# Substitutions in a nanobody designed against RaiA

The starting design is a 122-residue nanobody with no reliably predicted way of sitting on its target, the bacterial ribosome-associated translation inhibitor RaiA. All structures and effects on binding here are computed by a predictive model, not measured.

Target sequence: MSLHLTFNNMRQSEAVLDHVHQMFNELIKITDNKYPFHVRLNKEEDEKYHVGINCNFQSKQLVSNVDDANLYKALGKSIESIKNQVLKKSHKLRKPVR

Starting nanobody: QWQLVESGGGLVQAGGSLRLSCTASGFTSRILLMGWYRQTAGNEREWVAAISSGGSTNYADSVKGRFTISRDNAKNTVYLQMNSLKPEDTAVYYCAAFSPVRGDPNSVDAYWGQGTPVTVSS

Computed backbone of the complex, before any changes:
Amino acid sequence: MSLHLTFNNMRQSEAVLDHVHQMFNELIKITDNKYPFHVRLNKEEDEKYHVGINCNFQSKQLVSNVDDANLYKALGKSIESIKNQVLKKSHKLRKPVR
Amino acid sequence: QWQLVESGGGLVQAGGSLRLSCTASGFTSRILLMGWYRQTAGNEREWVAAISSGGSTNYADSVKGRFTISRDNAKNTVYLQMNSLKPEDTAVYYCAAFSPVRGDPNSVDAYWGQGTPVTVSS
């Protein structure tokens, strides 16, 4: 299993699941689907969302935590942070994972 | 326990058609989203299509207009109708499902099948 999602103070929705799944496509590619990602989606209040992502990648814990008024912006920023950390750790930063 | 079993793969001539199916069994919770990925030799796995339990569909640009995803919720089965097949569609096709985790009402996991190979010859 490559992706674990937790929803706090918000409903599970098929639209959110589909969106998360598509955005994680990039991470699955660069990690060769070998490392599970844990994603926490929290609605802290109206127009305040927190997205946390953890991955134990090659014996190091990668972590991002992002707040935004828009859930999908928070998720996108958090994924981009993890993606950059994966690329730096893998020493494949000059080219994307083949 | 739980299983995702793909079928319908095989060898087909370019321009031909195949229909893949994936049946989910042994899930203790409702399956919210099902879809297909594919992996070509020497490349990473890429998303192809997804369908929600309500019937909303999404497709990767590379397959729009050629592939159609559908779902039979009563059978927990998803289908991928692949038409106008090209050699570049040659891949192992994997079924995926999203379902709530038993005993953790706030969590949803992604589950994967073992894959069914598709070869499109020119």

Residues are numbered sequentially along each chain, not by an antibody scheme. Each trial alters the working design, meaning the best one so far, and is compared with it.

1. Binder Asn106 lies in CDR3 and has no dependable contacts. What does N106F do? It is expected to reduce affinity and is dropped. The nanobody still finds no settled position, so contacts cannot explain the result.

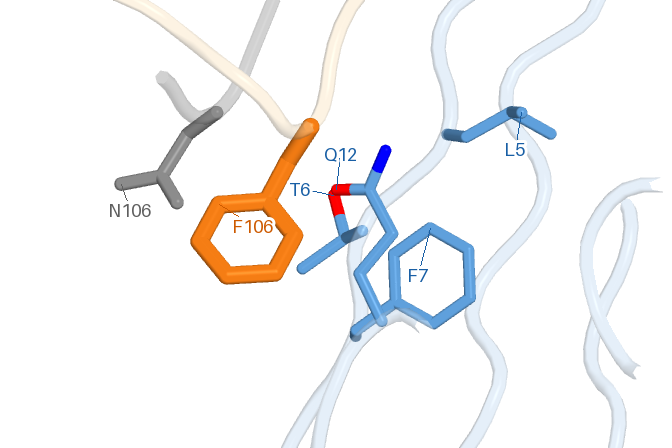
N106F near target Leu5, Thr6, Phe7 and Gln12, with the old binder laid onto the new pose; close-ups show the old side chain in gray, the new in orange and target residues in blue. Dashes in these pictures mark polar contacts in a single prediction; some don't hold up in repeat predictions, and the text doesn't count them.

2. Binder Phe98, also in CDR3, likewise has no assignable partner. How does F98L fare? Exchanging the ring for a smaller, branched side chain is expected to reduce affinity, so Phe98 stays. The placement remains uncertain and offers no structural explanation.

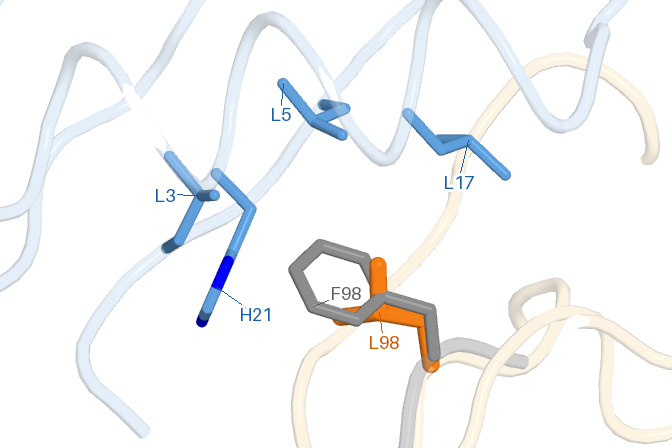
F98L with target Leu3, Leu5, Leu17 and His21.

3. In CDR2, binder Ser52 has no established contact either. What follows from S52N? This substitution is expected to enhance affinity greatly, and it enters the working design. The nanobody now takes a defined position, with Asn52 resting against target Glu14 and hydrogen bonding to Asp18, about one helical turn away. The longer amide probably reaches that carboxylate more easily than a serine hydroxyl can, anchoring CDR2 on the helix.

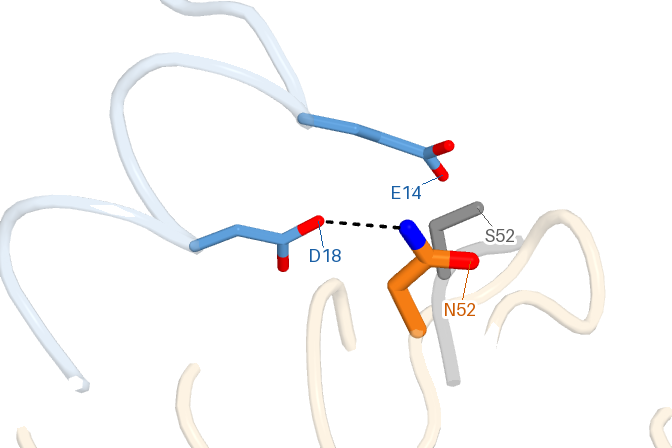
S52N with target Glu14 and Asp18.

4. Binder Pro100 in CDR3 grazes target Gln12. What is the effect of P100G? It is expected to reduce affinity sharply, and proline is retained. With glycine, the model can no longer place the nanobody reliably. Since proline restricts the backbone and glycine frees it, Pro100 may matter more for shaping the loop than for its own slight contact.

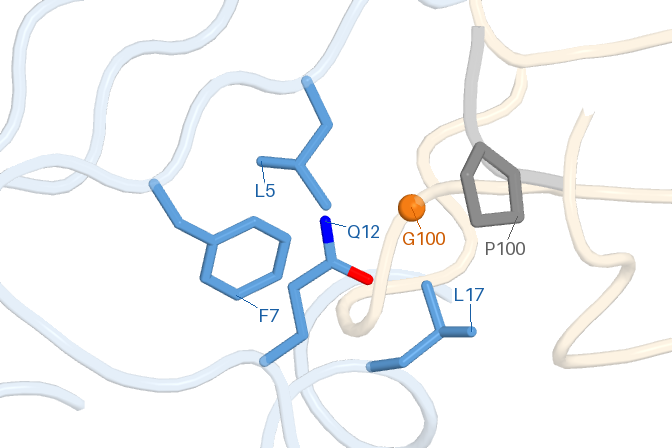
P100G laid onto the earlier pose, with target Leu5, Phe7, Gln12 and Leu17.

5. Next door, binder Ser99 makes no lasting contact with RaiA. What happens with S99V? Valine is expected to reduce affinity and is not kept. It has no consistent partner either, although binder Tyr37, Arg45 and Asp109 gain packing against target His21, Ile28 and Met1, respectively. These added contacts do not explain the decline.

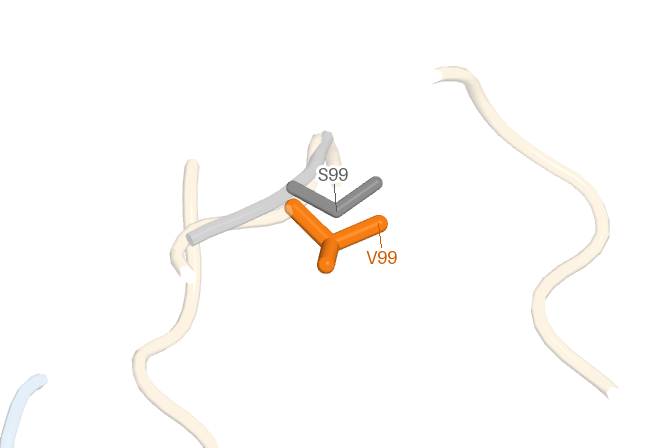
S99V, with no target residue close enough to be drawn.

6. Binder Arg30 in CDR1 forms a salt bridge with target Glu14. How does R30E compare? The charge reversal is expected to reduce affinity, so arginine remains. Glu30 has no stable contact with the target. The likely cause is the lost salt bridge, perhaps compounded by repulsion from the acidic patch formed by target Glu14 and Asp18.

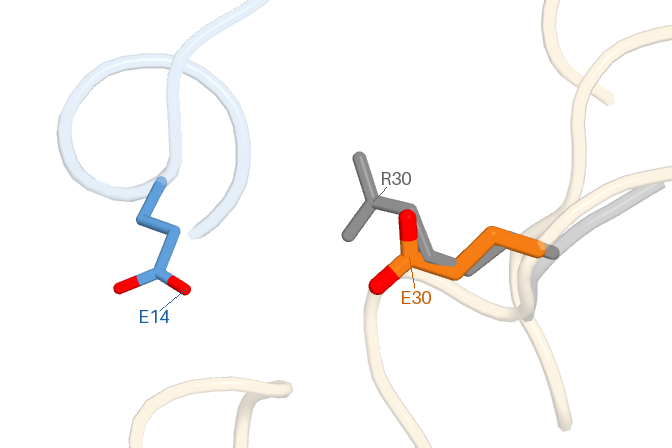
R30E with target Glu14.

7. Binder Asn52 lies against target Glu14 and hydrogen bonds to Asp18. What does N52Y bring? Tyrosine is expected to reduce affinity, and the working design keeps asparagine. Tyr52 still meets Glu14 and bonds to its backbone, but the link to Asp18 disappears, as does a hydrogen bond from binder Ser53 to Glu14. Binder Asp109 also shifts its packing from target His4 to Met1. The bulky ring seems to fit this polar site less well than the compact amide.

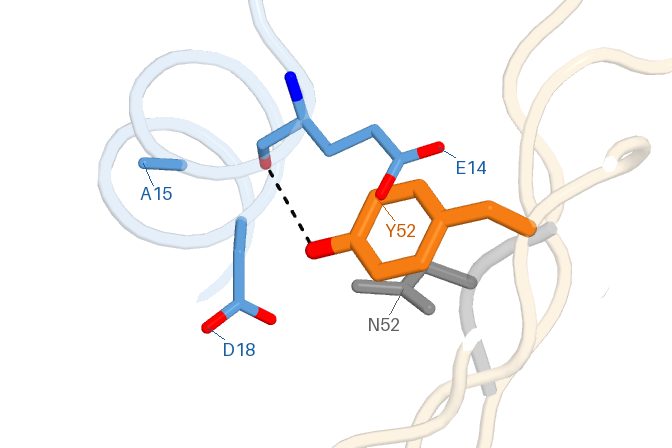
N52Y with target Glu14, Ala15 and Asp18.

8. In CDR3, binder Asn106 and Ala110 form backbone-to-backbone hydrogen bonds with Phe7 and Leu3, respectively, on a target strand. What comes of N106W + A110W? Together they are expected to reduce affinity greatly, and both are discarded. The complex loses its defined arrangement. Large indole rings might crowd the pairing between CDR3 and the strand, but neither substitution can be blamed individually.

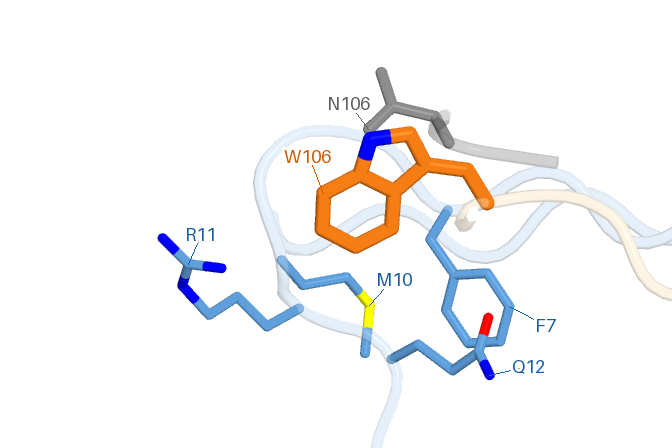
N106W with target Phe7, Met10, Arg11 and Gln12.

9. Binder Gly103 in CDR3 has no regular partner, while Ala110 pairs with the backbone of target Leu3. What about G103Y + A110F? The pair is expected to enhance affinity, and both are carried forward. Tyr103 makes no persistent contact, whereas Phe110 bonds through its backbone to target Ser2 and Leu3 and nestles against Leu3, His21 and Phe24. Binder Trp112 gains a hydrogen bond to target Asn33, binder Leu33 leaves target Leu17, and binder Asp109 moves its packing from target His4 to Met1. Covering the largely nonpolar patch between strand and helix is a plausible benefit, though this trial cannot separate the two substitutions.

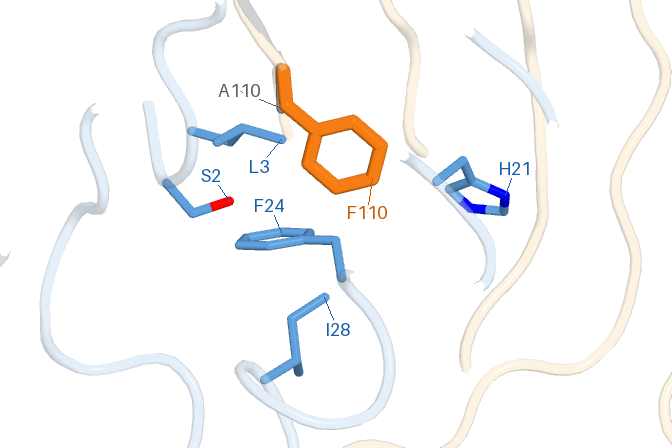
A110F with target Ser2, Leu3, His21, Phe24 and Ile28.

10. Binder Ser53 in CDR2 hydrogen bonds to target Glu14 through both backbone and side chain. Where does S53Q lead? Affinity is expected to stay about the same, and serine is left in place. Gln53 keeps only the backbone bond, and binder Asn52 stops packing against Glu14. This suggests that the serine hydroxyl is not essential.

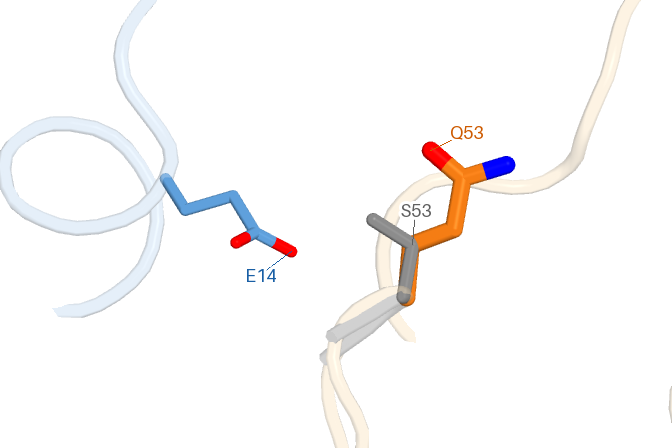
S53Q with target Glu14.

11. The backbone of binder Pro105 in CDR3 hydrogen bonds to target Gln12. What does P105V do? It is expected to leave affinity essentially unchanged, so the working design stands. Val105 makes the same bond. The position probably tolerates the exchange because this contact uses the main chain.

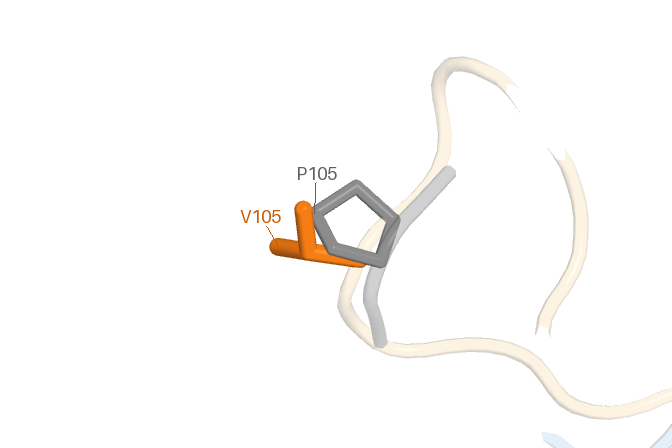
P105V, with no target residue near enough to be shown.

12. Binder Ala50 in CDR2 just brushes target His21. How does A50T turn out? Threonine is expected to reduce affinity and is set aside. Thr50 and binder Tyr37 now both press on His21, but Tyr37 leaves target Ile28, and backbone hydrogen bonds vanish between binder Gly54 and target Glu14 and between binder Phe110 and target Ser2. The branched side chain may nudge the partners out of alignment, gaining local contact at a cost elsewhere.

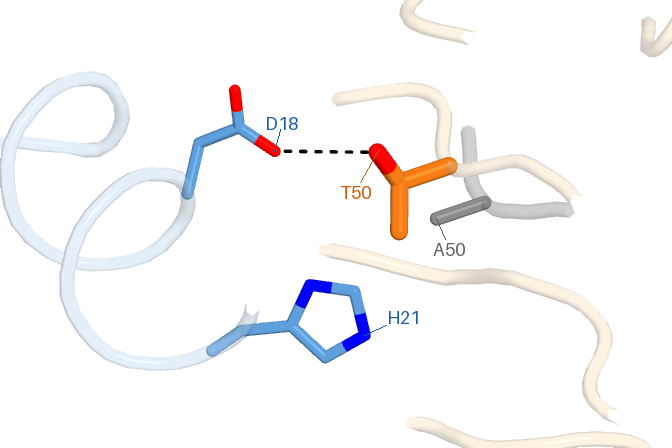
A50T with target Asp18 and His21.

13. Binder Asp109 in CDR3 rests on target Met1 and hydrogen bonds to His4. What results from D109T? The substitution is expected to reduce affinity, so aspartate stays. Thr109 trades those contacts for a hydrogen bond to the backbone of target Leu3. Binder Phe110 loses its bond to target Ser2, and binder Tyr37 its packing against target Asn25. A carboxylate is probably a better partner for the His4 ring than a short, neutral side chain.

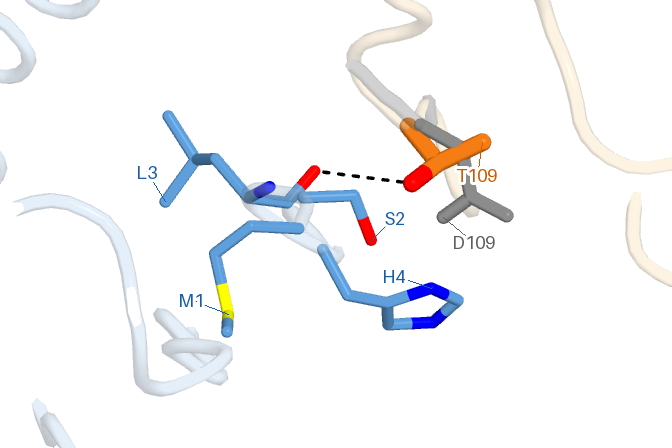
D109T with target Met1, Ser2, Leu3 and His4.

14. Binder Phe110 pairs with the backbone of target Ser2 and Leu3, and its ring meets Leu3, His21 and Phe24. What is the effect of F110D? Aspartate is expected to reduce affinity severely and is rejected. No dependable placement of the nanobody remains. A likely reason is that a carboxylate is costly to strip of water and cannot replace the ring's nonpolar packing.

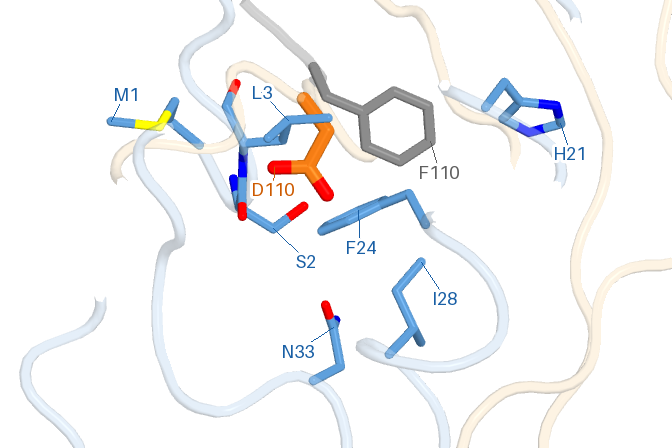
F110D laid onto the earlier pose, with target residues including Leu3, His21, Phe24 and Ile28.

15. Binder Leu33 in CDR1 contacts target His21, and binder Phe98 spans target Leu3, Leu17 and His21. How does L33N + F98M fare? The combination is expected to reduce affinity, and neither substitution is kept. Asn33 hydrogen bonds to target Asp18, while Met98 touches only Leu17. Binder Leu32 loses Leu17, and binder Tyr37 gives up its bond to target Asn25 and its packing against Ile28 to lean on His21. One new polar bond apparently fails to offset a thinner hydrophobic cluster, although each substitution's share is unknown.

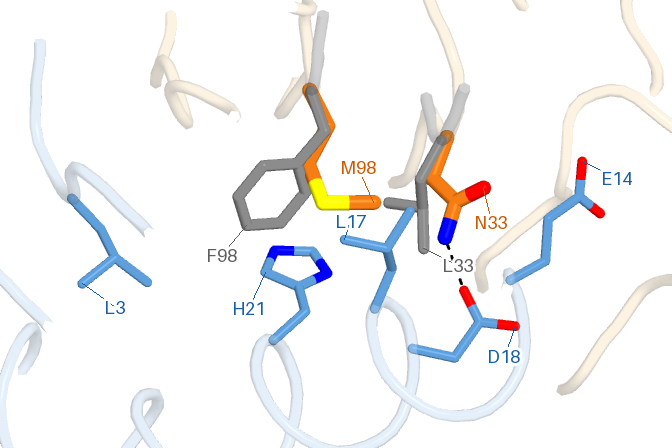
L33N + F98M with target Leu3, Glu14, Leu17, Asp18 and His21.

16. The ring of binder Phe110 sits against target Leu3, His21 and Phe24. What happens with F110L? Leucine is expected to enhance affinity and joins the working design. Leu110 keeps just the backbone bond and packing with Leu3. Elsewhere, binder Val108 gains contact with target Gln12 and Leu17, and binder Arg45 with target Asn33, while binder Gly54 loses its bond to target Glu14. A smaller side chain that is still hydrophobic may let the neighbouring residues settle more closely.

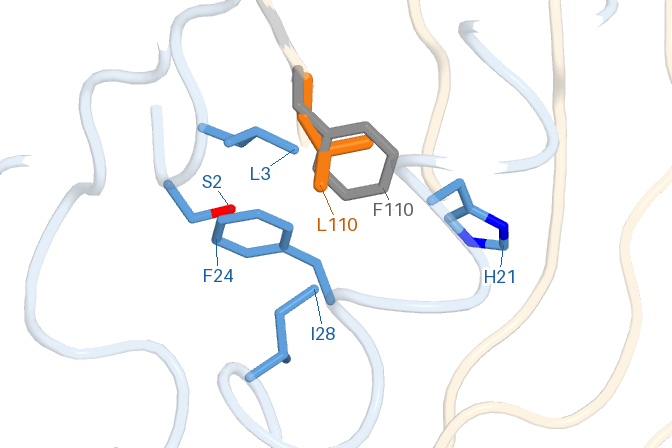
F110L with target Ser2, Leu3, His21, Phe24 and Ile28.

17. Binder Asn52 still touches target Glu14 and hydrogen bonds to Asp18. What does N52P do? It is expected to reduce affinity, so asparagine remains. Pro52 packs against Glu14 but has no donor for Asp18. Binder Leu33 slides from target His21 to Leu17, and binder Tyr37 again exchanges its Asn25 bond and Ile28 packing for His21. Of the residues tried at position 52, only asparagine is seen bonding to Asp18, which may explain its advantage.

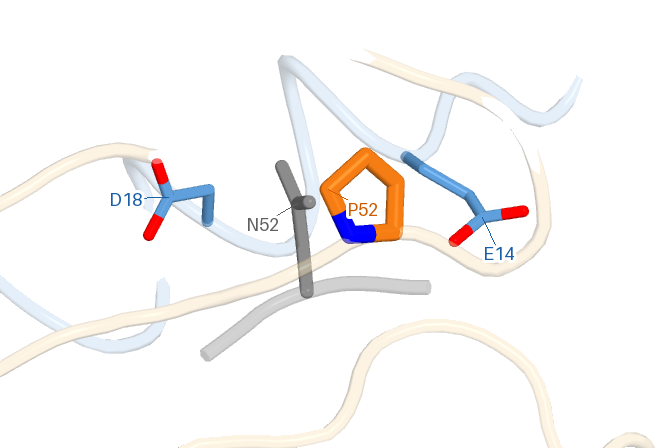
N52P with target Glu14 and Asp18.

The best design overall comes from trial 16 and carries S52N + G103Y + A110L relative to the start. Together these substitutions are expected to enhance affinity greatly, and the interface is predicted with confidence.

Final nanobody: QWQLVESGGGLVQAGGSLRLSCTASGFTSRILLMGWYRQTAGNEREWVAAINSGGSTNYADSVKGRFTISRDNAKNTVYLQMNSLKPEDTAVYYCAAFSPVRYDPNSVDLYWGQGTPVTVSS

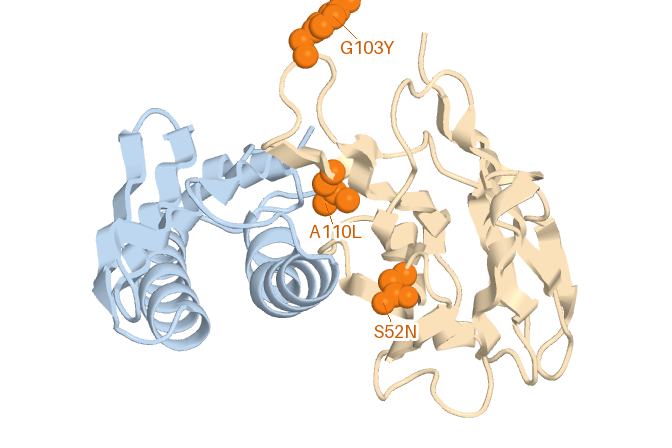
The whole final complex, with the target in pale blue, the binder in pale orange and side chains that differ from the start as orange spheres.

At the acidic end of the RaiA helix, the predictions favor a compact donor and a positive charge: binder Asn52 for target Asp18, and Arg30 rather than glutamate near target Glu14. They also favor keeping hydrophobic binder Leu33 and Phe98 together around target His21. Farther along, the modelled interface uses framework aromatics that no trial varies: binder Tyr37, Trp47 and Trp112 cover the target from His21 to Asn33.

Along the target strand, the predictions favor a CDR3 whose residues 106, 108 and 110 pair backbone to backbone with target Phe7, Leu5 and Leu3. Binder Asp109 suits target His4, and Pro100 probably holds the loop's shape. Binder position 110 does best with a medium-sized hydrophobic side chain, leucine ahead of phenylalanine. Positions 53 and 105 each tolerate the one alternative tried, and the contribution of Tyr103 is unresolved.

The predictions disfavor acidic residues at binder positions 30 and 110, glycine at 100, tyrosine or proline at 52, the β-branched replacements tried at 50, 99 and 109, and the variants with an aromatic ring at 106. Added contacts alone are a poor guide to predicted affinity, especially when they displace existing ones on the helix or strand.